User: The target is a CRM domain-containing protein from Sulfolobaceae, possibly just one domain of it, and the binder is an antibody Fv.

Target sequence: MYSQEIKDLIKKTRAERADIRIGKYGVTEGMINEIKRRLNEHKVVKVKIGIKEIDDRKEFAKRVAEMVGAKLIEVRGYTFILAKIDSDR

Starting design: VH: EVQLVESGGGLVQPGRSLRLSCTASGFTFSKFSMSWVRQAPGKGLEWVAEIRYSLLGTHTEYAESVKGRFTISRDDSKSIVYLQMNSLRTEDTALYYCTRINVPFNPPLGRDIHWMGVWGKGTTVTVSS VL: DIQMTQSPSSVSASVGDRVTITCRASQSVDNELNWYQQKPGKAPKLLIYAASNLYSGVPSRFSGSGSGTDFTLTISSLQPEDFASYFCQQDESDVDTFGGGTKVEME

Co-folded model of the target and the binder:
């Protein structure tokens, strides 16, 4: 369960343009690091899938979430939302 | 020092095959996407084919003009990228460059920014009757 | 495929002139556009990446601008070593596309 702050950020993020795009070069170390950085800074991130040849966009998003250590909130068309996991104690 | 050296060009008749090689040195070859770009005499640059590195697997892509005839591949143990060119046509006549796809250390604005940062000197392919 | 229309195809200019080269994409490439310089008998070299970012070691007289479909490379004061061909390249789609090139020649 997320705090009201995180729930509000998810709602806001859902309405905005994605500010991270995974393009034709796919998932690189640099892209993973950039997503992690933005999750640390903003807690919720929207990612656009710019790759046409993805057979299963939900599985792609799940694998990215796992690589960055984030919760996959939703997948809508060619976008998905990740939230920072606050359980590091 | 980073270097790309192409080889395997030559004069061939239409319908024949050639294999180009690009030997890479000075960097961790297996972690970089590689591309072939050609330039016909007196003409502009034409992207031909690319073999992309990703944490989720390797992907190849081709220009429409060569799809089905050309195959890009790589041997990471030898640091070589290949271009197998079958069913060659006179319009395939060009200087063929091998390029390394570079990325910024910190991708700005969360974008997949790339450029062709290292080029070889090229190898000439002439397809003539 | 995204078509890149580059203009002019050639320009005659003198040392010290301001030179402007344009690229238009058939659909939006956002800011994913690179500019290359190619001298005769040499491989291309990167000048500008992501529309407006000057590559390391490139003189500050070169600048890039634009986003979406319309892009410009500007040489503020042409030097003798700048007589060359210039190419834009879109990097947004699965296939790369170069503009047709612009040859900058001494008047």
């Amino acid at each position: 369960m997320y705090s009201q702050e995180i729930k509000d950020l998810i709602k806001k993020t859902r309405a905005e343009r994605a500010d991270i795009r995974i393009g034709k070069y796919g998932v690189t170390e640099g892209m993973i690091n950039e997503i992690k950085r933005r999750l640390n800074e903003h807690k919720v991130v929207k990612v656009k899938i710019g790759i046409k040849e993805i057979d299963d966009r939900k599985e792609f998003a799940k694998r990215v979430a796992e690589m960055v250590g984030a919760k996959l909130i939703e997948v809508r068309g060619y976008t998905f939302i990740l939230a920072k996991i606050d359980s590091d104690r | 020092e980073v270097q790309l050296v192409e080889s395997g060009g030559g004069l061939v008749q239409p319908g024949r095959s050639l294999r180009l090689s690009c030997t890479a040195s000075g960097f961790t070859f297996s972690k970089f996407s590689m591309s072939w770009v050609r330039q016909a005499p007196g003409k502009g640059l034409e992207w031909v084919a690319e073999i992309r590195y990703s944490l989720l697997g390797t992907h190849t892509e081709y220009a429409e003009s060569v799809k089905g005839r050309f195959t890009i591949s790589r041997d990471d143990s030898k640091s070589i990228v290949y271009l197998q060119m079958n069913s060659l046509r006179t319009e395939d006549t060009a200087l063929y460059y091998c390029t390394r796809i570079n990325v910024p250390f910190n991708p700005p604005l969360g974008r997949d920014i790339h450029w062709m940062g290292v080029w070889g000197k090229g190898t000439t392919v002439t397809v003539s009757s | 495929d995204i078509q890149m229309t580059q203009s002019p195809s050639s320009v005659s200019a003198s040392v010290g002139d301001r030179v402007t080269i344009t690229c238009r994409a058939s659909q939006s490439v956002d800011n994913e556009l690179n500019w290359y310089q190619q001298k005769p008998g040499k491989a291309p070299k990167l000048l500008i990446y992501a529309a407006s970012n000057l590559y390391s070691g490139v003189p500050s007289r070169f600048s890039g601008s634009g986003s979406g479909t319309d892009f410009t490379l500007t040489i503020s004061s042409l030097q003798p070593e700048d007589f060359a061909s210039y190419f834009c390249q879109q990097d947004e789609s699965d296939v790369d596309t170069f503009g047709g090139g612009t040859k900058v020649e001494m008047e």

Which site is involved?

Reply: The site combines loops, a short stretch of strand and parts of helices, with both charged and nonpolar side chains. All structures and binding effects here come from computation rather than measurement. Numbering runs sequentially along each chain.

User: What happens with isoleucine in place of heavy Arg52, in CDR-H2?

Reply: The predicted effect is positive, and this variant becomes the baseline, the best design so far. The starting design has no reliable placement on the target, whereas heavy Ile52 rests against target Lys24 and Tyr25. A nonpolar side chain probably suits this loop better than a positive charge beside a lysine.

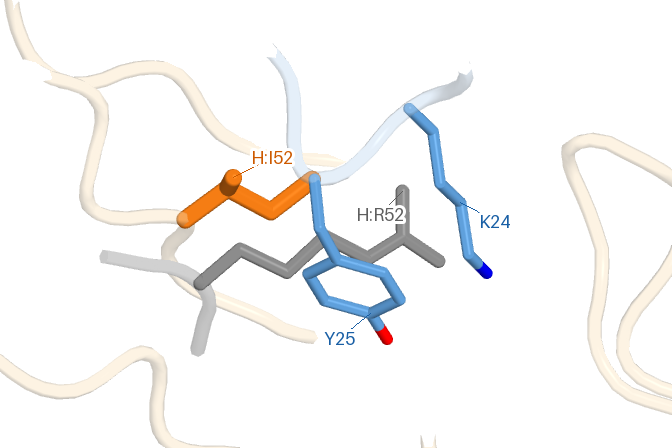
Isoleucine (orange) in place of heavy Arg52 (gray), with target Lys24 and Tyr25 in blue. Throughout, dashed lines are the polar contacts of just the one model drawn; some don't hold up in repeat predictions, and the text doesn't count them.

User: And methionine in place of heavy Ile52?

Reply: Predicted binding is about the same, so isoleucine stays. Methionine keeps target Lys24 but trades Tyr25 for Ile51. The antibody shifts, and heavy Lys31 takes over from heavy Leu55 in bonding to the backbone of target Val27, so gains may offset losses.

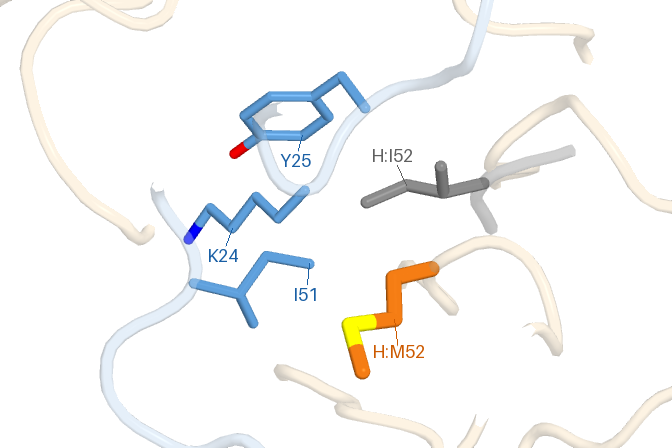
Methionine in place of heavy Ile52, with target Lys24, Tyr25 and Ile51.

User: What about glutamine in place of heavy Leu55, also in CDR-H2?

Reply: This change is predicted to diminish binding and is dropped. Leucine lies against target Val27, Thr28, Glu29 and Met67 and shares a backbone hydrogen bond with Val27. With glutamine, the antibody's placement becomes uncertain, suggesting that nonpolar packing helps hold the backbones together.

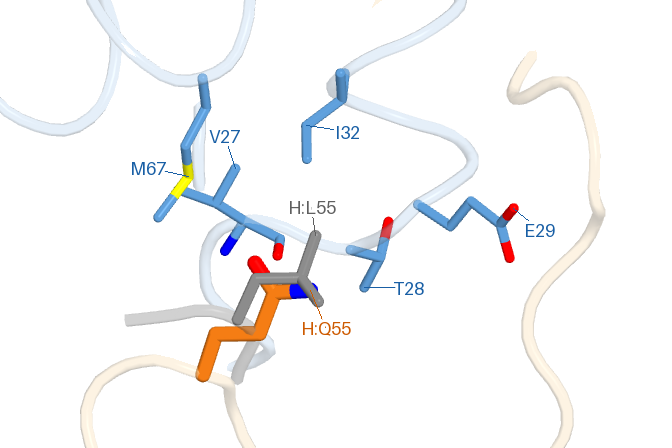
Glutamine in place of heavy Leu55, with target Val27, Thr28, Glu29 and Met67.

User: How does tyrosine in place of light Asp94, in CDR-L3, fare?

Reply: The predicted effect is neutral, and the baseline stands. Tyrosine retains the backbone hydrogen bond to target Lys24 and adds packing against Lys24, Ile51 and Lys52. Meanwhile, heavy Asp112 loses its bond to that Lys24's backbone, perhaps cancelling the gain.

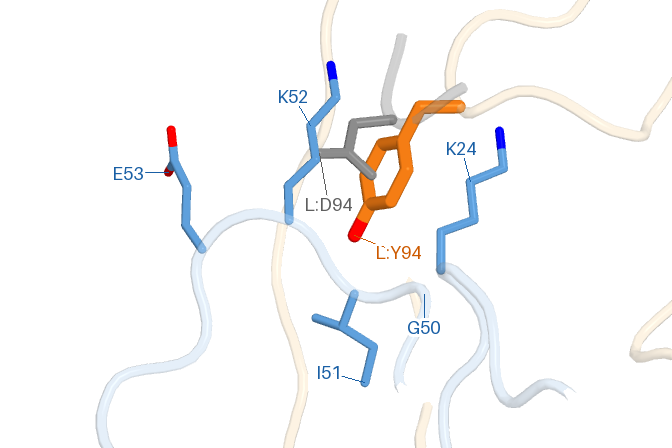
Tyrosine in place of light Asp94, with target Lys24, Ile51 and Lys52.

User: And asparagine in place of light Asp96, in the same loop?

Reply: It is predicted to boost binding and is carried forward. Aspartate forms a salt bridge with target Lys24, while asparagine only grazes Lys24 and Tyr25, so the benefit may arise elsewhere. Heavy Asp112 leaves those residues for a salt bridge with target Arg21, heavy Leu109 pairs with that arginine's backbone, and light Asp94 bonds to the backbone of target Glu53.

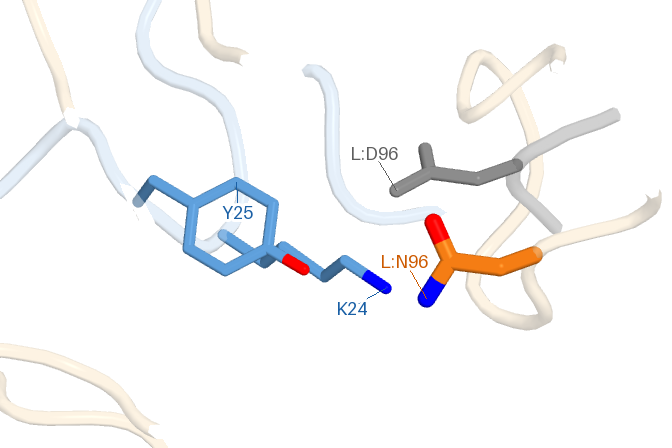
Asparagine in place of light Asp96, with target Lys24 and Tyr25.

User: What about asparagine in place of heavy Ser54, aspartate in place of heavy Asn106 and tyrosine in place of light Glu32?

Reply: Together their predicted effect is positive, and all join the baseline. In CDR-H2, serine only brushes target Val27, while asparagine hydrogen-bonds to the Tyr25 backbone and fits against Gly26 and Val27. Heavy 106 loses a faint contact with target Glu34, and light 32 still just skims target Arg21. Elsewhere, heavy Val103 and Phe105 gain packing, though heavy Glu50 loses its salt bridge to target Lys24. No single change can take the credit.

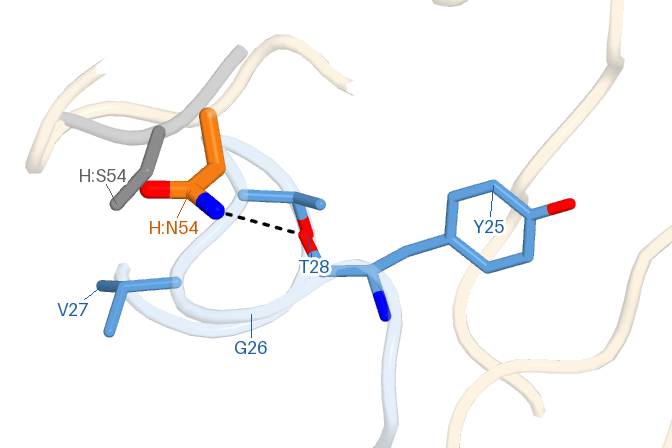
Asparagine in place of heavy Ser54, with target Tyr25, Gly26 and Val27.

User: Suppose phenylalanine in place of heavy Leu56 accompanies tyrosine in place of light Asp94?

Reply: The pair is predicted to boost binding, and both are kept. Phenylalanine preserves leucine's contacts with target Val27, Phe60, Arg63 and Met67 and also reaches Val64, plausibly filling this largely nonpolar patch better. Tyrosine leans on target Lys24, which aspartate now hardly reaches. It is neutral alone on an earlier baseline, but its share here is unresolved.

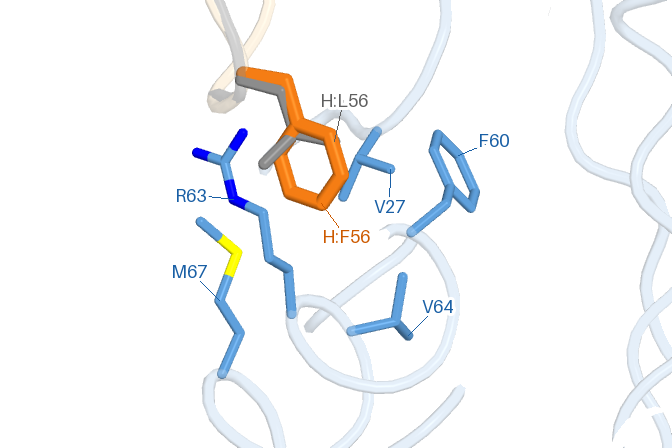
Phenylalanine in place of heavy Leu56, with target Val27, Phe60, Arg63, Val64 and Met67.

User: What of isoleucine in place of heavy Thr58, isoleucine in place of heavy Val103 and glutamine in place of light Tyr55?

Reply: Predicted binding hardly moves, so none is kept. At heavy 103, in CDR-H3, either branched side chain meets target Tyr25. The other positions make no lasting target contact before or after.

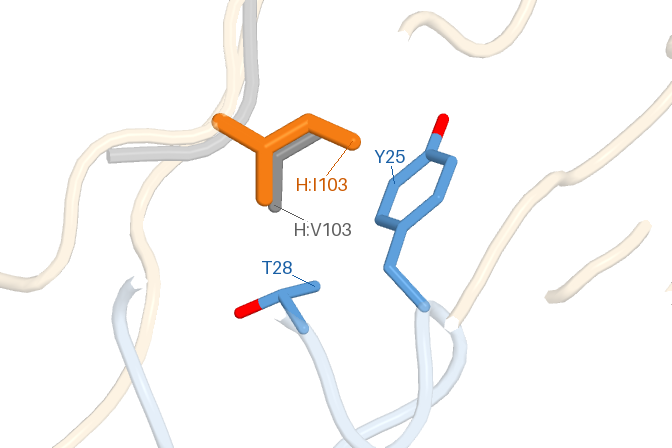
Isoleucine in place of heavy Val103, with target Tyr25 and Thr28.

User: And isoleucine in place of heavy Asn54 with tyrosine in place of heavy Phe105?

Reply: The predicted effect is strongly negative, and the baseline holds. Isoleucine's side chain cannot supply asparagine's hydrogen bond to target Tyr25, and its neighbor, heavy Leu55, loses its backbone bond to target Val27. In CDR-H3, tyrosine keeps target Gly30, Met31 and Glu34 but loses Ile20. Either change, or both, could be responsible.

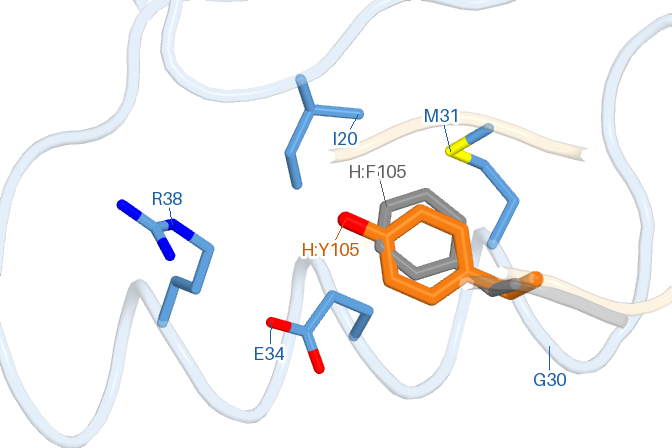
Tyrosine in place of heavy Phe105, with target Ile20, Gly30, Met31 and Glu34.

User: How about isoleucine in place of heavy Met34 with serine in place of heavy Pro108?

Reply: The predicted effect is neutral, and neither is adopted. These positions, in CDR-H1 and CDR-H3, have no persistent contact with the target in either form.

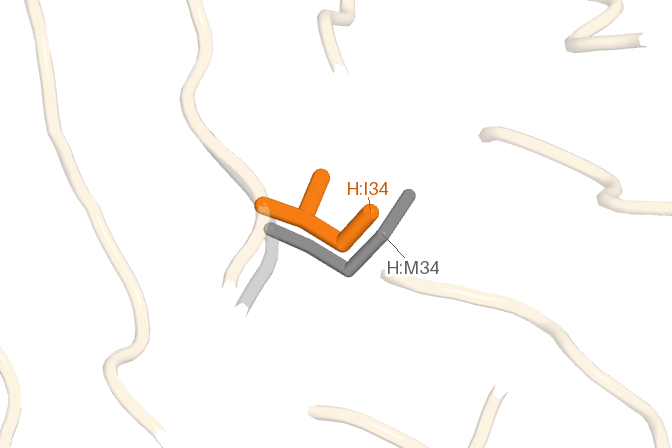
Isoleucine in place of heavy Met34, with no target residue near enough to draw.

User: What does glutamate in place of light Asp30 do?

Reply: It leaves predicted binding essentially unchanged, so aspartate remains. The change preserves the charge at a CDR-L1 position where neither residue engages the target.

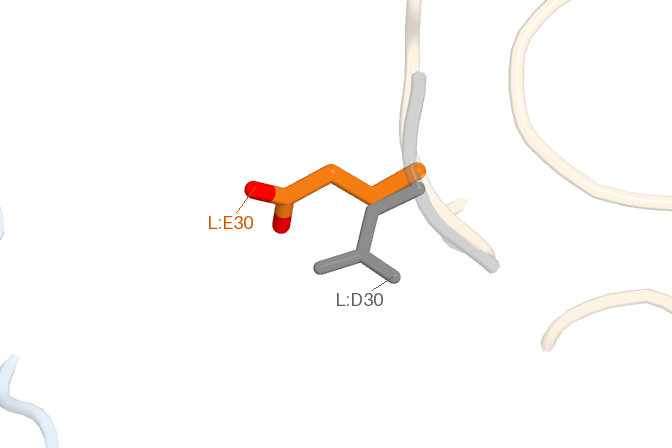
Glutamate in place of light Asp30, with no target residue nearby.

User: And aspartate in place of heavy Gly110, in CDR-H3?

Reply: This variant is predicted to diminish binding sharply and is set aside. Glycine shares a backbone hydrogen bond with target Arg21. Aspartate loses it and only skims target Asp19, Ile20, Arg21 and Arg38, while heavy Val103 and Pro107 lose packing. Its bulk, or its charge near target Asp19, may displace the loop.

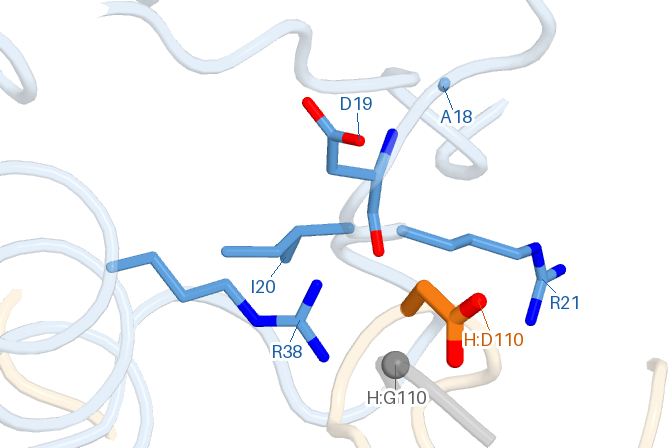
Aspartate in place of heavy Gly110, with target Asp19, Ile20, Arg21 and Arg38.

User: What about phenylalanine in place of heavy Ile52?

Reply: Binding is predicted to stay level, and isoleucine is retained. In this baseline isoleucine contacts target Tyr25. The ring adds Lys24, but heavy Leu55 loses target Ile32. The position appears to accept several nonpolar shapes.

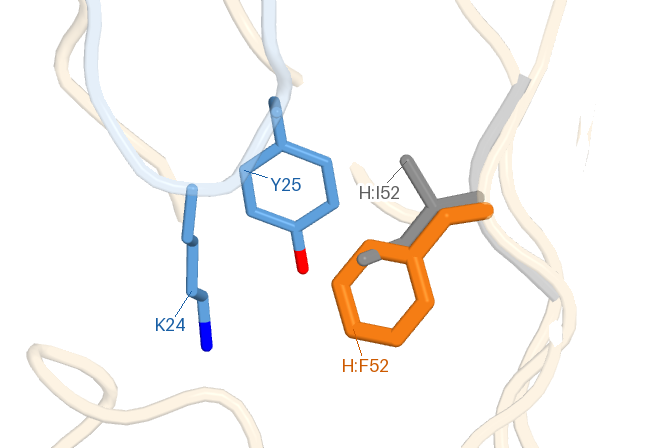
Phenylalanine in place of heavy Ile52, with target Lys24 and Tyr25.

User: And arginine in place of heavy Leu109?

Reply: There is no clear predicted effect, so leucine stays. Neither residue at this CDR-H3 position holds on to the target. Elsewhere, light Tyr94 gains target Lys52 while heavy Pro107 loses its packing against target Glu34.

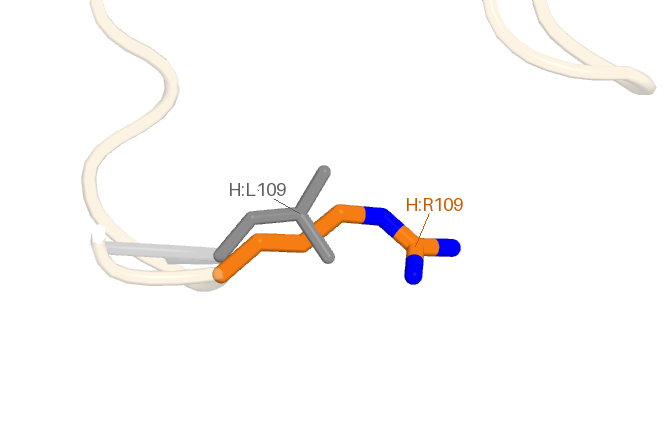
Arginine in place of heavy Leu109, with no target residue within drawing range.

User: What comes of tyrosine in place of heavy Phe56 with alanine in place of heavy Gly110?

Reply: The predicted effect is negative, and both are discarded. Tyrosine keeps target Arg63 and Met67 but loses Val27, Phe60 and Val64, whereas alanine preserves the backbone bond to target Arg21. The hydroxyl may fit the nonpolar patch poorly, though a cost from alanine cannot be excluded.

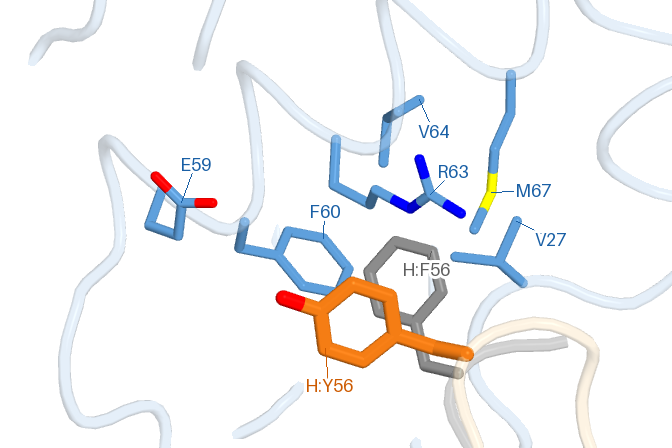
Tyrosine in place of heavy Phe56, with target Val27, Phe60, Arg63, Val64 and Met67.

User: And glutamate in place of heavy Phe56?

Reply: Predicted binding is comparable, and phenylalanine remains. Glutamate gives up target Phe60 and Val64 but still lies against Val27 and Met67. It also forms a salt bridge with target Arg63, which probably compensates for the lost packing.

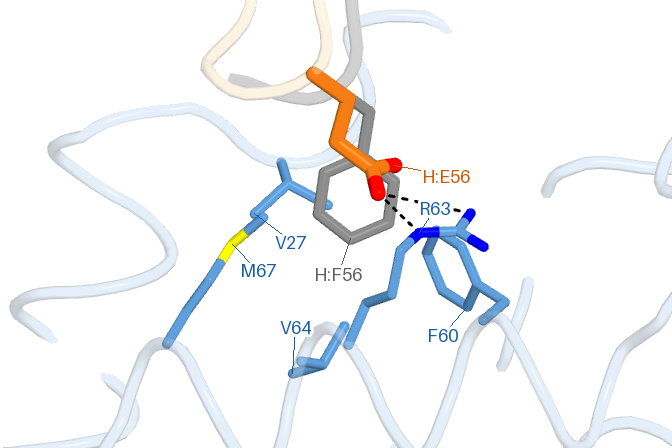
Glutamate in place of heavy Phe56, with target Val27, Phe60, Arg63, Val64 and Met67.

User: What about aspartate in place of heavy Ile101, in CDR-H3?

Reply: It is predicted to diminish binding and is not kept. Isoleucine presses against target Tyr25, while aspartate finds no stable partner on the target. Heavy Ser33 also loses that ring, although heavy His114 gains a hydrogen bond to it. A short, charged side chain seems a poor substitute for nonpolar cover.

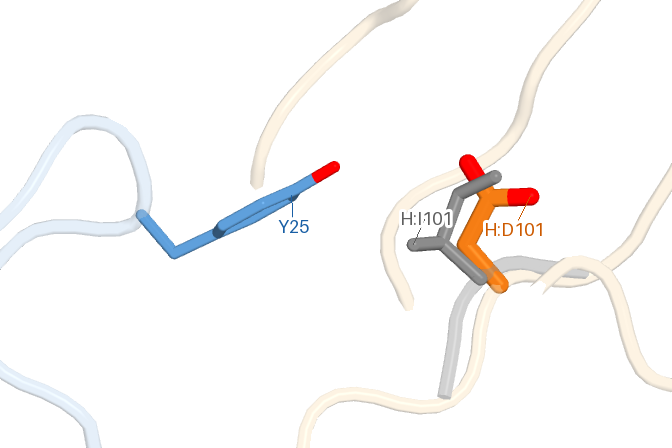
Aspartate in place of heavy Ile101, with target Tyr25.

User: Which design comes out best overall?

Reply: It is the baseline carrying heavy Ile52, Asn54, Phe56 and Asp106 with light Tyr32, Tyr94 and Asn96. Its interface is confidently modelled, and the predicted effect relative to the start is strongly positive.

Final design: VH: EVQLVESGGGLVQPGRSLRLSCTASGFTFSKFSMSWVRQAPGKGLEWVAEIIYNLFGTHTEYAESVKGRFTISRDDSKSIVYLQMNSLRTEDTALYYCTRINVPFDPPLGRDIHWMGVWGKGTTVTVSS VL: DIQMTQSPSSVSASVGDRVTITCRASQSVDNYLNWYQQKPGKAPKLLIYAASNLYSGVPSRFSGSGSGTDFTLTISSLQPEDFASYFCQQDESYVNTFGGGTKVEME

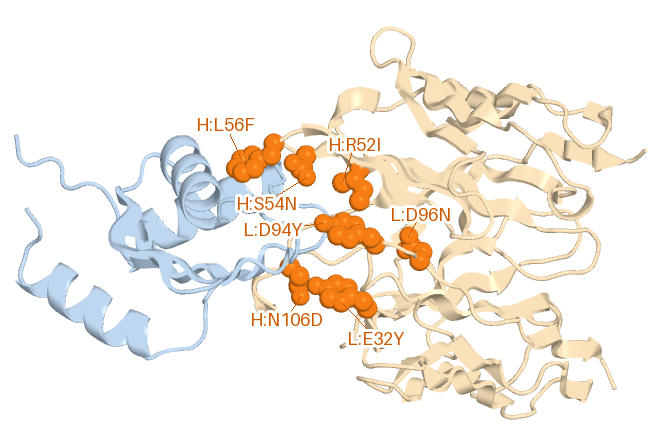
The final complex, with the target pale blue, the binder pale orange and side chains that differ from the start as orange spheres.

User: What does this target want from a binder?

Reply: The predictions favor surrounding target Tyr25, with nonpolar side chains at heavy 52, 101 and 103 and a hydrogen bond to its backbone from heavy Asn54. Next to it, target Lys24 meets light Tyr94 and the CDR-L3 backbone, with no salt bridge required.

They also favor leucine at heavy 55, whose backbone pairs with target Val27. Heavy 56 can offer either phenylalanine for the patch around target Phe60 or glutamate for Arg63. In CDR-H3, heavy Phe105 covers target Ile20 and Met31, while the small heavy Gly110 pairs with the backbone of target Arg21.

The predictions disfavor arginine at heavy 52, glutamine at heavy 55 and aspartate at heavy 101 or 110. Heavy Ile54 with Tyr105, and heavy Tyr56 with Ala110, are disfavored as pairs. Changes confined to positions that do not touch the target offer little predicted gain.